# Mutating a nanobody against a DUF2604 domain-containing protein

The starting design was a 120-residue nanobody that lay across a helix of a DUF2604 domain-containing protein from Alphaproteobacteria, using all three CDR loops and part of its framework. All structures and binding effects described here were predicted rather than measured.

Target sequence: MSDKSNHKKGDDHGDGGDKKVDLTLVVSSTEVTVKAKLEDTLLEVAEIALKKSENLGRPVADWVLRKEDGEELDLSRTVASYGFNDGDLLSLALKAGVAG

Starting nanobody: QVQLQESGGGLVQAGGSLRLSCAASGSIDNIFIEGWYRQAPGKQRELVAAIGFRGSTFYANSVKGRFTISRDNAANTVYLQMNSLKPEDTAVYYCNVKELLEDDSLYSYWGQGTQVTVSS

The two are predicted to dock like this:
């Protein structure tokens, strides 16, 4: 590994930490794409999507992330744990009773 | 070269408390998310608590109401106050800071970890 842009602690030898999946998130009515590292959690995915869609007025905890089938996703779990495929569509919407 | 160092782990009885600290040895520009992860033997690393973009806090459901994350900017230190500890909280706890890069990707800094053991 001679790539200086991949600077990590210790003797990192380029394991699965660099693998990504492309996710499409509909944030309310705005569609954004997130290149999500498999090692990251869905918190990172949600925060990037909120930033990219300019939904900056409410904290991430006020939002619910769901798969197309309606399954609510746990932001504390890793992207890898859900087994996404490139181009999978997710929705990110404000919780009921959080008016905006 | 920024390094993160955790401290405050140890052995504690169920119902007890510990306070973890994560000190950074330098400055990180454009901090996007910072927080605590944990990993028990044979399990995947999981998020425990985080301070997200613009300073809001997030907690995993398993620790909500028992753990509190906070930051002391002057000390360049992030804390995890862990109350009402349970044996299932036993794990190595890792500090993590994510920097937002110009291409909107995240770069992670990780600490070496501190062991927390909760006995009953």
């Amino acid at each position: 590994m001679s790539d200086k842009s991949n600077h990590k602690k210790g003797d990192d030898h380029g394991d699965g930490g660099d693998k990504k999946v492309d996710l499409t998130l509909v944030v309310s009515s705005t569609e954004v794409t997130v290149k999500a590292k498999l090692e990251d959690t869905l918190l990172e995915v949600a925060e990037i999507a909120l930033k990219k869609s300019e939904n900056l007025g409410r904290p991430v905890a006020d939002w619910v992330l769901r798969k197309e089938d309606g399954e609510e996703l746990d932001l504390s779990r890793t992207v890898a744990s859900y087994g996404f495929n490139d181009g999978d569509l997710l929705s990110l919407a404000l919780k009921a009773g959080v008016a905006g | 070269q920024v390094q993160l160092q955790e401290s405050g782990g140890g052995l504690v009885q169920a119902g007890g408390s510990l306070r973890l600290s994560c000190a950074a040895s330098g400055s990180i520009d454009n901090i996007f998310i910072e927080g605590w992860y944990r990993q028990a033997p044979g399990k995947q690393r999981e998020l425990v608590a985080a301070i997200g973009f613009r300073g809001s806090t997030f907690y995993a459901n398993s620790v909500k109401g028992r753990f509190t994350i906070s930051r002391d900017n002057a000390a360049n230190t992030v804390y995890l106050q862990m109350n009402s500890l349970k044996p299932e909280d036993t794990a190595v706890y890792y500090c993590n800071v994510k920097e937002l890069l110009e291409d909107d990707s995240l770069y992670s800094y990780w600490g070496q970890g501190t062991q927390v053991t909760v006995s009953s």

Numbering is sequential along each chain and follows no antibody scheme. On the target helix, Glu44 formed a hydrogen bond with the nanobody's Tyr37 and a salt bridge with its Lys98. Nanobody Phe32, Ile33, Leu100 and Leu106 together covered target Glu44, Glu47, Ile48 and Lys51, while nanobody Leu47 and Phe58 met target Leu43. Each candidate was made from, and compared with, the best design so far, called the incumbent.

## 1. Arg54Leu, Lys98Arg and Leu106Ile

Together, Arg54Leu, Lys98Arg and Leu106Ile were predicted to be strongly deleterious. In CDR2, Leu54 stayed against target Leu56 but lacked arginine's hydrogen bond to its backbone. In CDR3, Arg98 bridged to target Asp40 as well as Glu44, whereas Ile106 lost contact with Glu44 and a backbone hydrogen bond to target Lys37. The nanobody also shifted, and the starting design was kept.

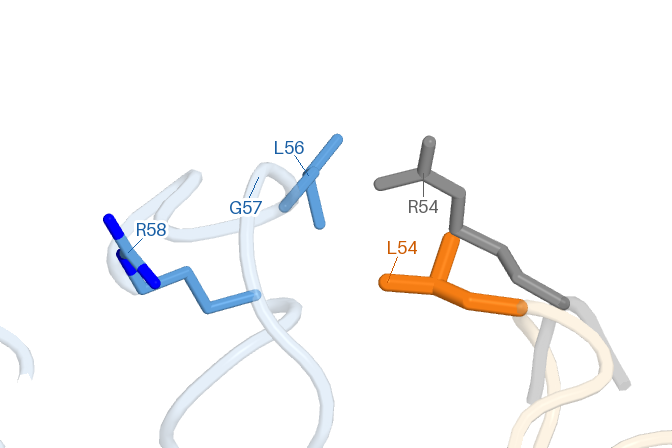
Arg54Leu beside target Leu56, Gly57 and Arg58, with the old side chain gray, the new one orange and target residues blue. Throughout, dashed lines are the polar contacts of just the one model drawn; the description keeps to bonds found in a majority of the models.

## 2. Phe32Leu, Leu100Glu and Tyr107His

The modelled interaction got weaker with Phe32Leu, Leu100Glu and Tyr107His. The smaller Leu32 in CDR1 no longer reached target Lys51, and Glu100 exchanged packing against that lysine for a salt bridge. His107 lost tyrosine's contacts with target His7 and Lys8. The new charge pair apparently did not repay these losses.

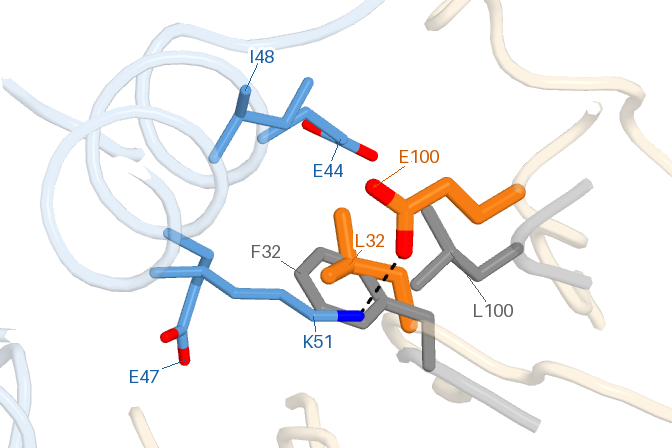
Phe32Leu and Leu100Glu with target Glu44, Glu47, Ile48 and Lys51.

## 3. Phe53Tyr, Arg54Leu and Phe58Tyr

The CDR2 mutations Phe53Tyr, Arg54Leu and Phe58Tyr were predicted to be beneficial, and all entered the incumbent. Tyr53 rested against target Lys51 and Leu56, where phenylalanine had made little contact. Tyr58 kept target Leu43 and Leu75 and traded Ser76 for Val60 and Ala61. Position 54 again lost its hydrogen bond, but framework Leu47 gained one, backbone to backbone, with target Ser76. Broader packing may explain the gain, though no single mutation could be credited.

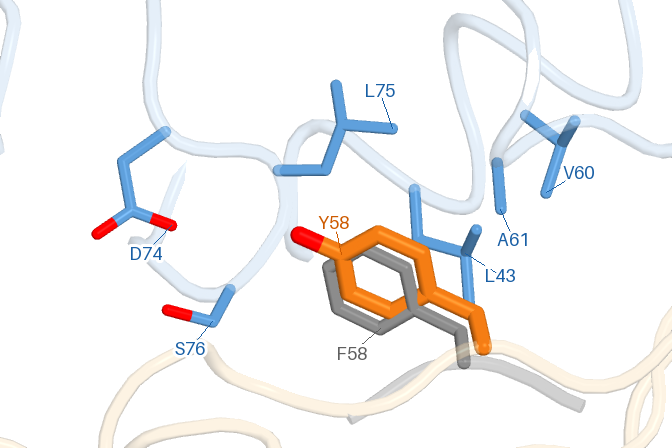
Phe58Tyr among target Leu43, Val60, Ala61, Leu75 and Ser76.

## 4. Leu54Asp

Leu54Asp weakened the modelled interaction and was discarded. A nonpolar contact with target Leu56 gave way to a negative charge near target Glu47, and the neighboring Tyr53 came away from target Lys51 and Leu56. Repulsion and lost packing probably both contributed.

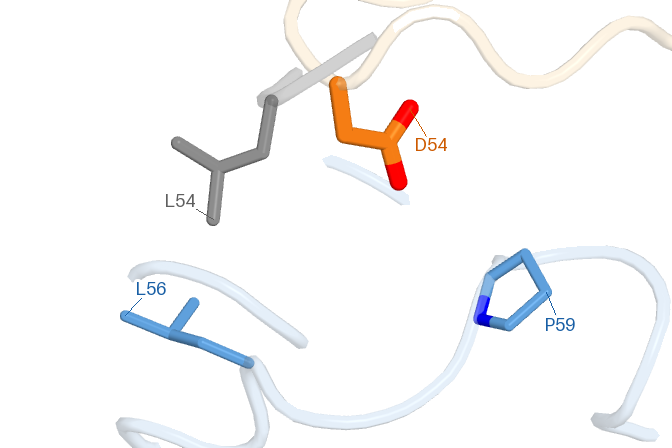
Leu54Asp near target Leu56 and Pro59.

## 5. Gly52Asn

With Gly52Asn, the modelled interaction got stronger, giving a new incumbent. Glycine in CDR2 had scarcely reached target Glu47; asparagine lay against it and formed a hydrogen bond. An amide is a good donor to a carboxylate, and this pairing seemingly outweighed the loss of the nanobody's backbone bond to target Ser76 and some contact with target Leu56 and Ala61.

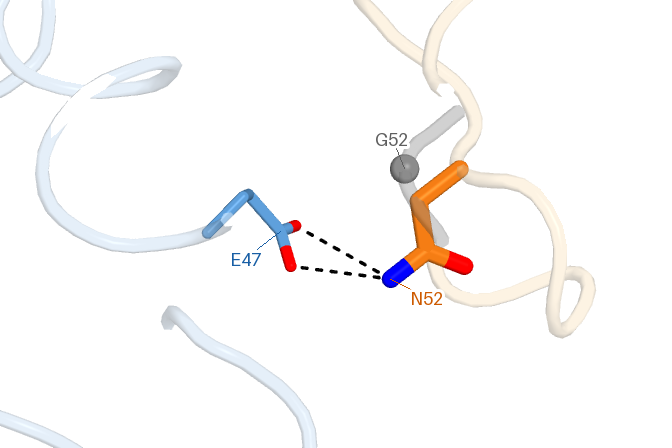
Gly52Asn beside target Glu47.

## 6. Tyr53Phe, Tyr58Phe and Ser105Thr

The candidate carrying Tyr53Phe, Tyr58Phe and Ser105Thr was predicted to be neutral and was not adopted. Without their hydroxyls, Phe53 still met target Lys51, and Phe58 still met target Leu43, Val60 and Leu75, adding Ser76. Thr105 in CDR3 reached target Lys35. The rings themselves appeared sufficient for the CDR2 packing.

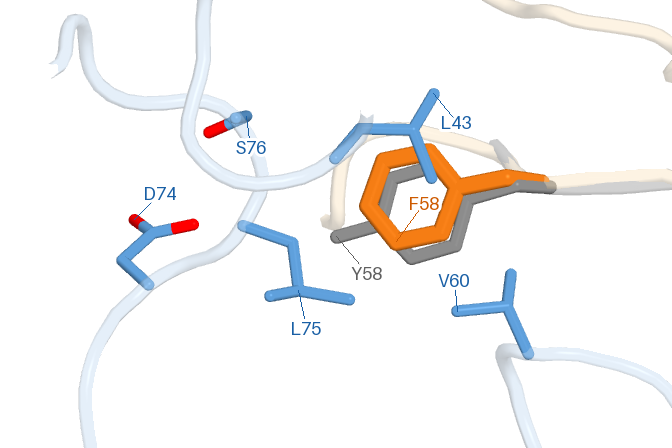
Tyr58Phe among target Leu43, Val60, Leu75 and Ser76.

## 7. Ser105Thr and Ser108Gly

Pairing Ser105Thr with Ser108Gly was predicted to be beneficial, and both were carried forward. Threonine, larger by a methyl group, turned a glancing contact into packing against Lys20 and Lys35 on the target's strands. Gly108 made no lasting contact, where serine had grazed target Lys37 and Asp40. Nanobody Tyr37 gained target Thr41, and nanobody Ile33 exchanged target Glu47 for Leu43. Glycine may have let CDR3 settle differently, but neither mutation was tested alone.

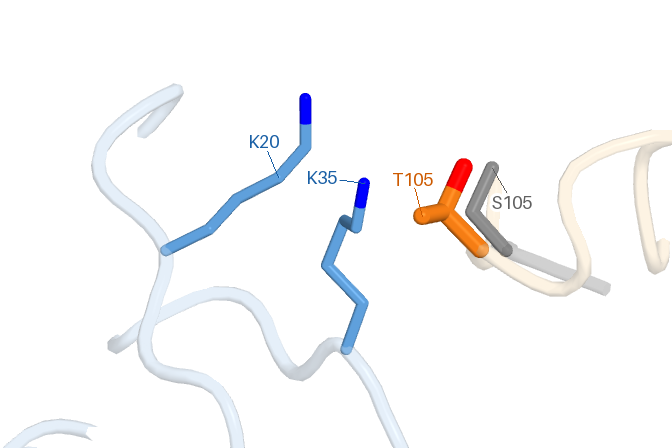
Ser105Thr with target Lys20 and Lys35.

## 8. Ala50Leu, Asn52Lys and Leu54Ile

Combining Ala50Leu, Asn52Lys and Leu54Ile made the modelled interaction much weaker. Leu50 reached target Leu43, and Lys52 replaced the hydrogen bond to target Glu47 with a salt bridge. However, Ile54 found no stable partner, and nanobody Tyr53 and Ile33 lost target Lys51 and Leu43, respectively. Added bulk may have crowded CDR2, although the contacts did not fully explain so large a loss.

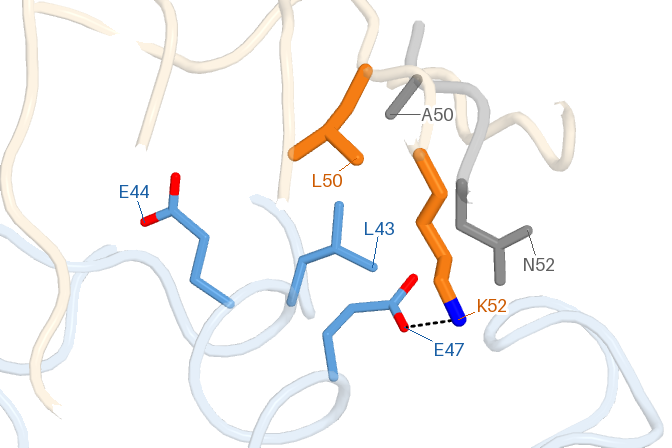
Asn52Lys and Ala50Leu with target Leu43, Glu44 and Glu47.

## 9. Tyr58Thr and Leu106Lys

Tyr58Thr with Leu106Lys was predicted to be strongly deleterious. The short Thr58 kept target Leu43 but lost Val60 and Leu75. Lys106 formed salt bridges with target Asp40 and Glu44 and a hydrogen bond to the Lys35 backbone, giving up Ile48 and the bond to Lys37. The nanobody moved, and its Tyr37 lost the hydrogen bond to target Glu44. The new charge pairs seem to have come at the expense of fit.

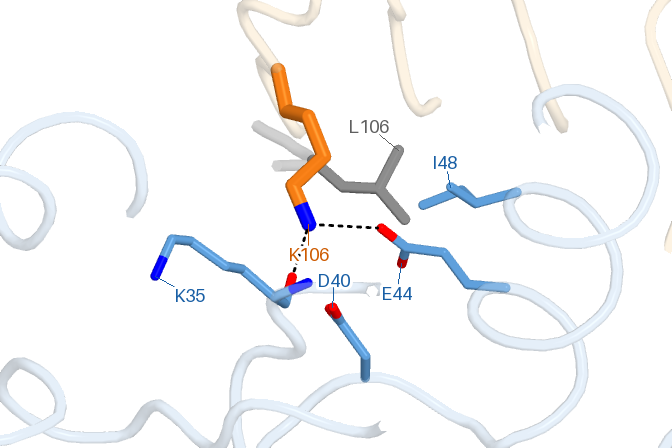
Leu106Lys among target Lys35, Asp40, Glu44 and Ile48.

## 10. Tyr58Leu and Leu106Lys

When Tyr58Leu accompanied Leu106Lys, the modelled interaction got weaker. Leu58 retained tyrosine's partners and added target Ala61, but Lys106 repeated its exchange of contacts. The nanobody again shifted and lost its Tyr37 hydrogen bond, while its Tyr53 and Leu100 left target Lys51. The penalty was milder than with Thr58, suggesting that position 58 benefited from a larger nonpolar side chain.

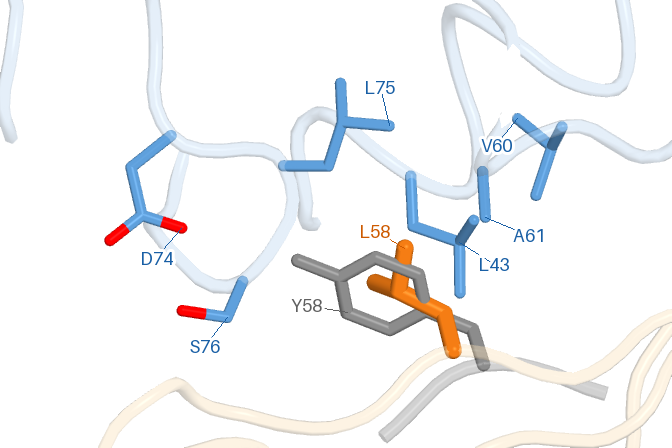
Tyr58Leu among target Leu43, Val60, Ala61 and Leu75.

## 11. Asn96Trp and Leu106Asn

The CDR3 pair Asn96Trp and Leu106Asn was predicted to be deleterious. Trp96 lay against target Glu44, and nanobody Lys98 gained a salt bridge to target Asp40. The polar Asn106, however, surrendered leucine's packing and backbone hydrogen bond, and the adjacent Thr105 left target Lys20 and Lys35. Loosening this stretch of the loop probably outweighed the gains.

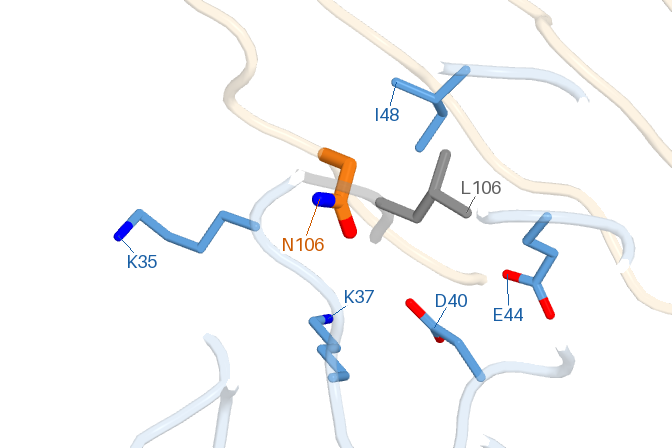
Leu106Asn with target Lys35, Lys37, Glu44 and Ile48.

## 12. Leu106Ile

On its own, Leu106Ile weakened the modelled interaction. Isoleucine kept target Ile48 but lost Glu44 and the backbone bond to Lys37. Nearby, nanobody Asp104 lost the salt bridge it made to target Lys52 in the incumbent, and Thr105 lost target Lys20. Because the two isomers are similarly hydrophobic, shape was the likely cause: isoleucine branches closer to the backbone.

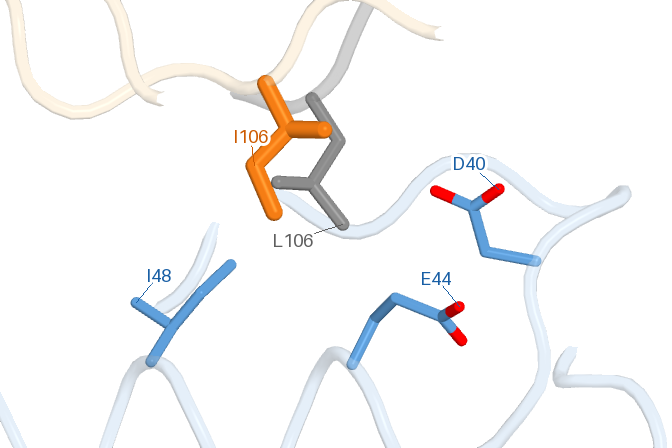
Leu106Ile beside target Asp40, Glu44 and Ile48.

## 13. Ser56Met

Ser56Met was predicted to be neutral, so the incumbent stood. Serine in CDR2 had only brushed target Pro59 and Val60, whereas methionine extended along the target loop at Gly57, Arg58 and Pro59. The cost of ordering a flexible side chain may have offset the added contact.

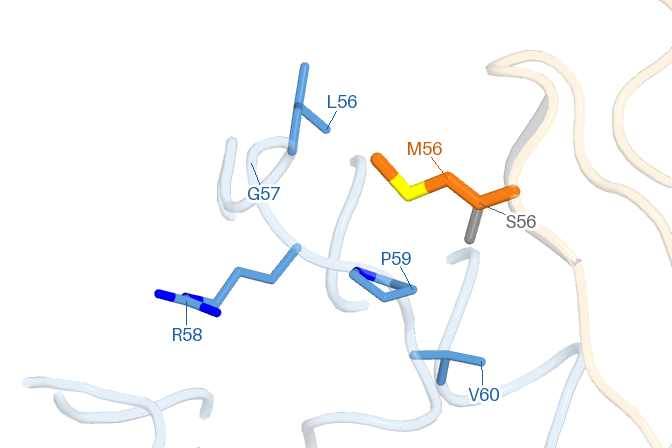
Ser56Met alongside target Leu56 through Val60.

## 14. Tyr107Thr

Tyr107Thr left the modelled interaction essentially unchanged and was not retained. In the incumbent, Tyr107 no longer held target His7 and Lys8 and merely grazed Lys37, as did threonine. The ring apparently contributed little at this stage.

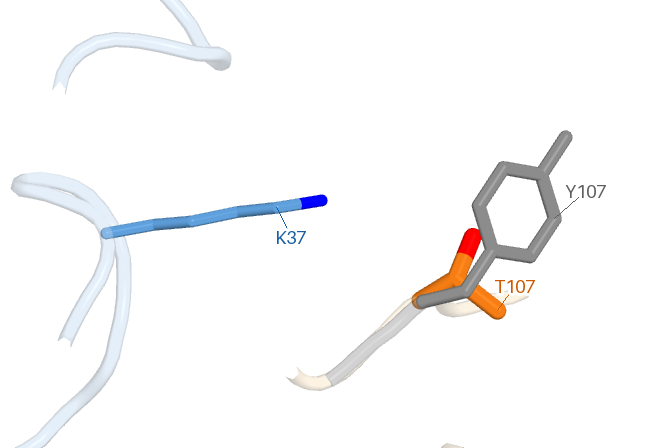
Tyr107Thr near target Lys37.

## 15. Tyr53Phe, Asp104Gly and Tyr107Asp

For Tyr53Phe, Asp104Gly and Tyr107Asp together, the predicted effect was neutral, and the incumbent remained. Gly104 gave up the salt bridge to target Lys52, while nanobody Asp107 and Lys98 gained bridges to target Lys37 and Asp40, respectively. Phe53 added target Leu56, but nanobody Leu100 lost target Lys51. These gains and losses may have cancelled.

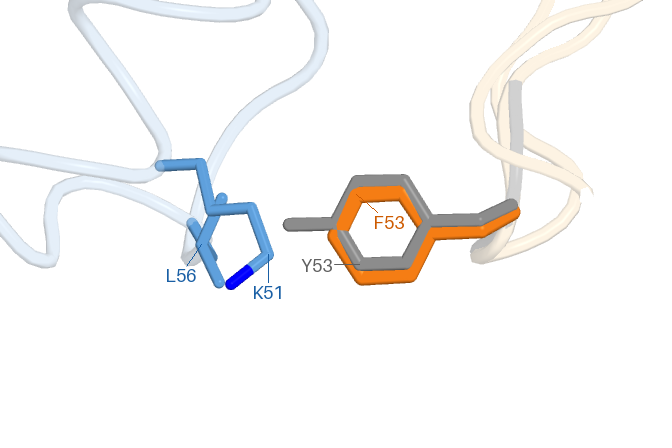
Tyr53Phe with target Lys51 and Leu56.

## 16. Tyr53Phe

Tested alone, Tyr53Phe was predicted to be neutral, and tyrosine stayed. Phenylalanine preserved the contact with target Lys51 and added Leu56. Either ring can lie along the hydrocarbon part of a lysine, which would explain why the hydroxyl was dispensable.

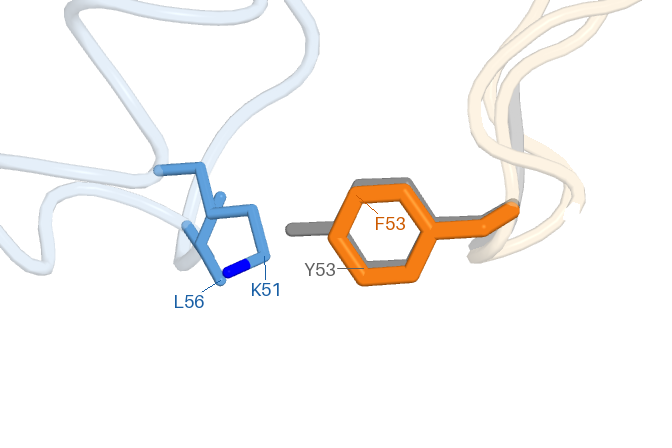
The single mutation Tyr53Phe beside target Lys51 and Leu56.

## 17. Tyr53Gln and Leu54Asp

After Tyr53Gln and Leu54Asp, the modelled interaction got weaker. Glutamine did not maintain the ring's contact with target Lys51, and the nanobody changed position. Asp54, like leucine in this incumbent, only skimmed target Leu56. Losing the ring plausibly mattered, but Leu54Asp alone had already been predicted to be deleterious, so the blame could not be divided.

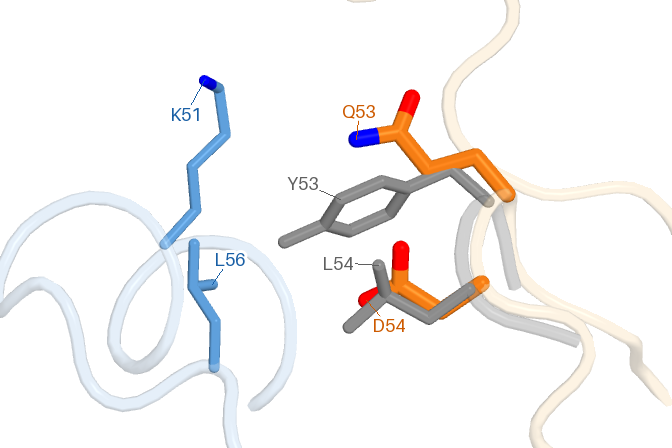
Tyr53Gln and Leu54Asp with target Lys51 and Leu56.

## 18. Ser56Tyr

Ser56Tyr was predicted to be neutral and was not adopted. In place of serine's marginal contacts, tyrosine hydrogen-bonded to the backbone of target Leu56 and Gly57 and rested against Arg58 and Pro59. As with methionine, more contact with this loop brought no predicted gain, for reasons the contacts did not reveal.

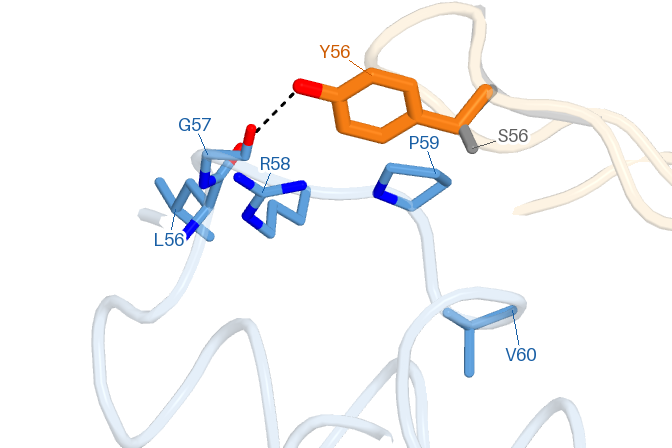
Ser56Tyr alongside target Leu56 through Val60.

## The final design

Candidate 7 was the best overall, with a confidently predicted interface and a much stronger modelled interaction than the starting design. It carried Gly52Asn, Phe53Tyr, Arg54Leu, Phe58Tyr, Ser105Thr and Ser108Gly.

Final nanobody: QVQLQESGGGLVQAGGSLRLSCAASGSIDNIFIEGWYRQAPGKQRELVAAINYLGSTYYANSVKGRFTISRDNAANTVYLQMNSLKPEDTAVYYCNVKELLEDDTLYGYWGQGTQVTVSS

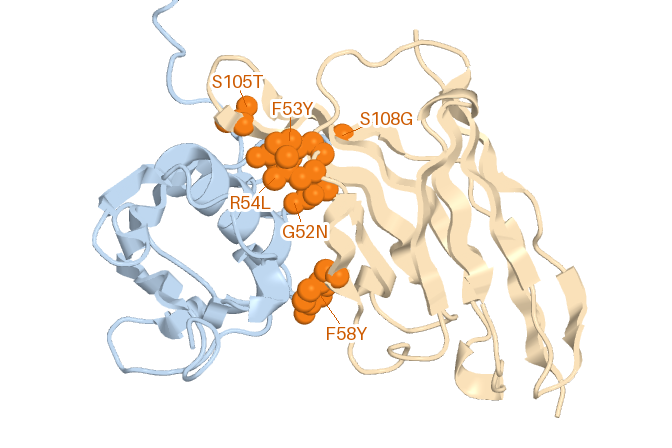
The whole final complex, with the target pale blue, the nanobody pale orange and the side chains that differ from the start as orange spheres.

## What this target wants from a binder

The predictions favored nonpolar coverage of the target helix, with polar partners for its glutamates: nanobody Tyr37 and Lys98 for target Glu44, and nanobody Asn52 for target Glu47. Gly52Asn was the only mutation predicted to be beneficial in isolation. Nanobody Phe32, Ile33, Leu47 and Leu100 supplied the surrounding packing.

In CDR2, the models favored an aromatic ring at position 53 against target Lys51 and a large hydrophobic side chain at 58 against target Leu43, Val60 and Leu75. In CDR3, they favored leucine at 106, lying against target Glu44 and Ile48 with its backbone bonded to Lys37; every candidate that replaced it was predicted to be deleterious. Nanobody Thr105 and Gly108 were favored as a pair, while positions 56 and 107 tolerated change in the final design without gain.

The predictions argued against aspartate at nanobody position 54, against the bulkier CDR2 combination containing Leu50 and Lys52, and against trading close packing on the target helix for extra salt bridges.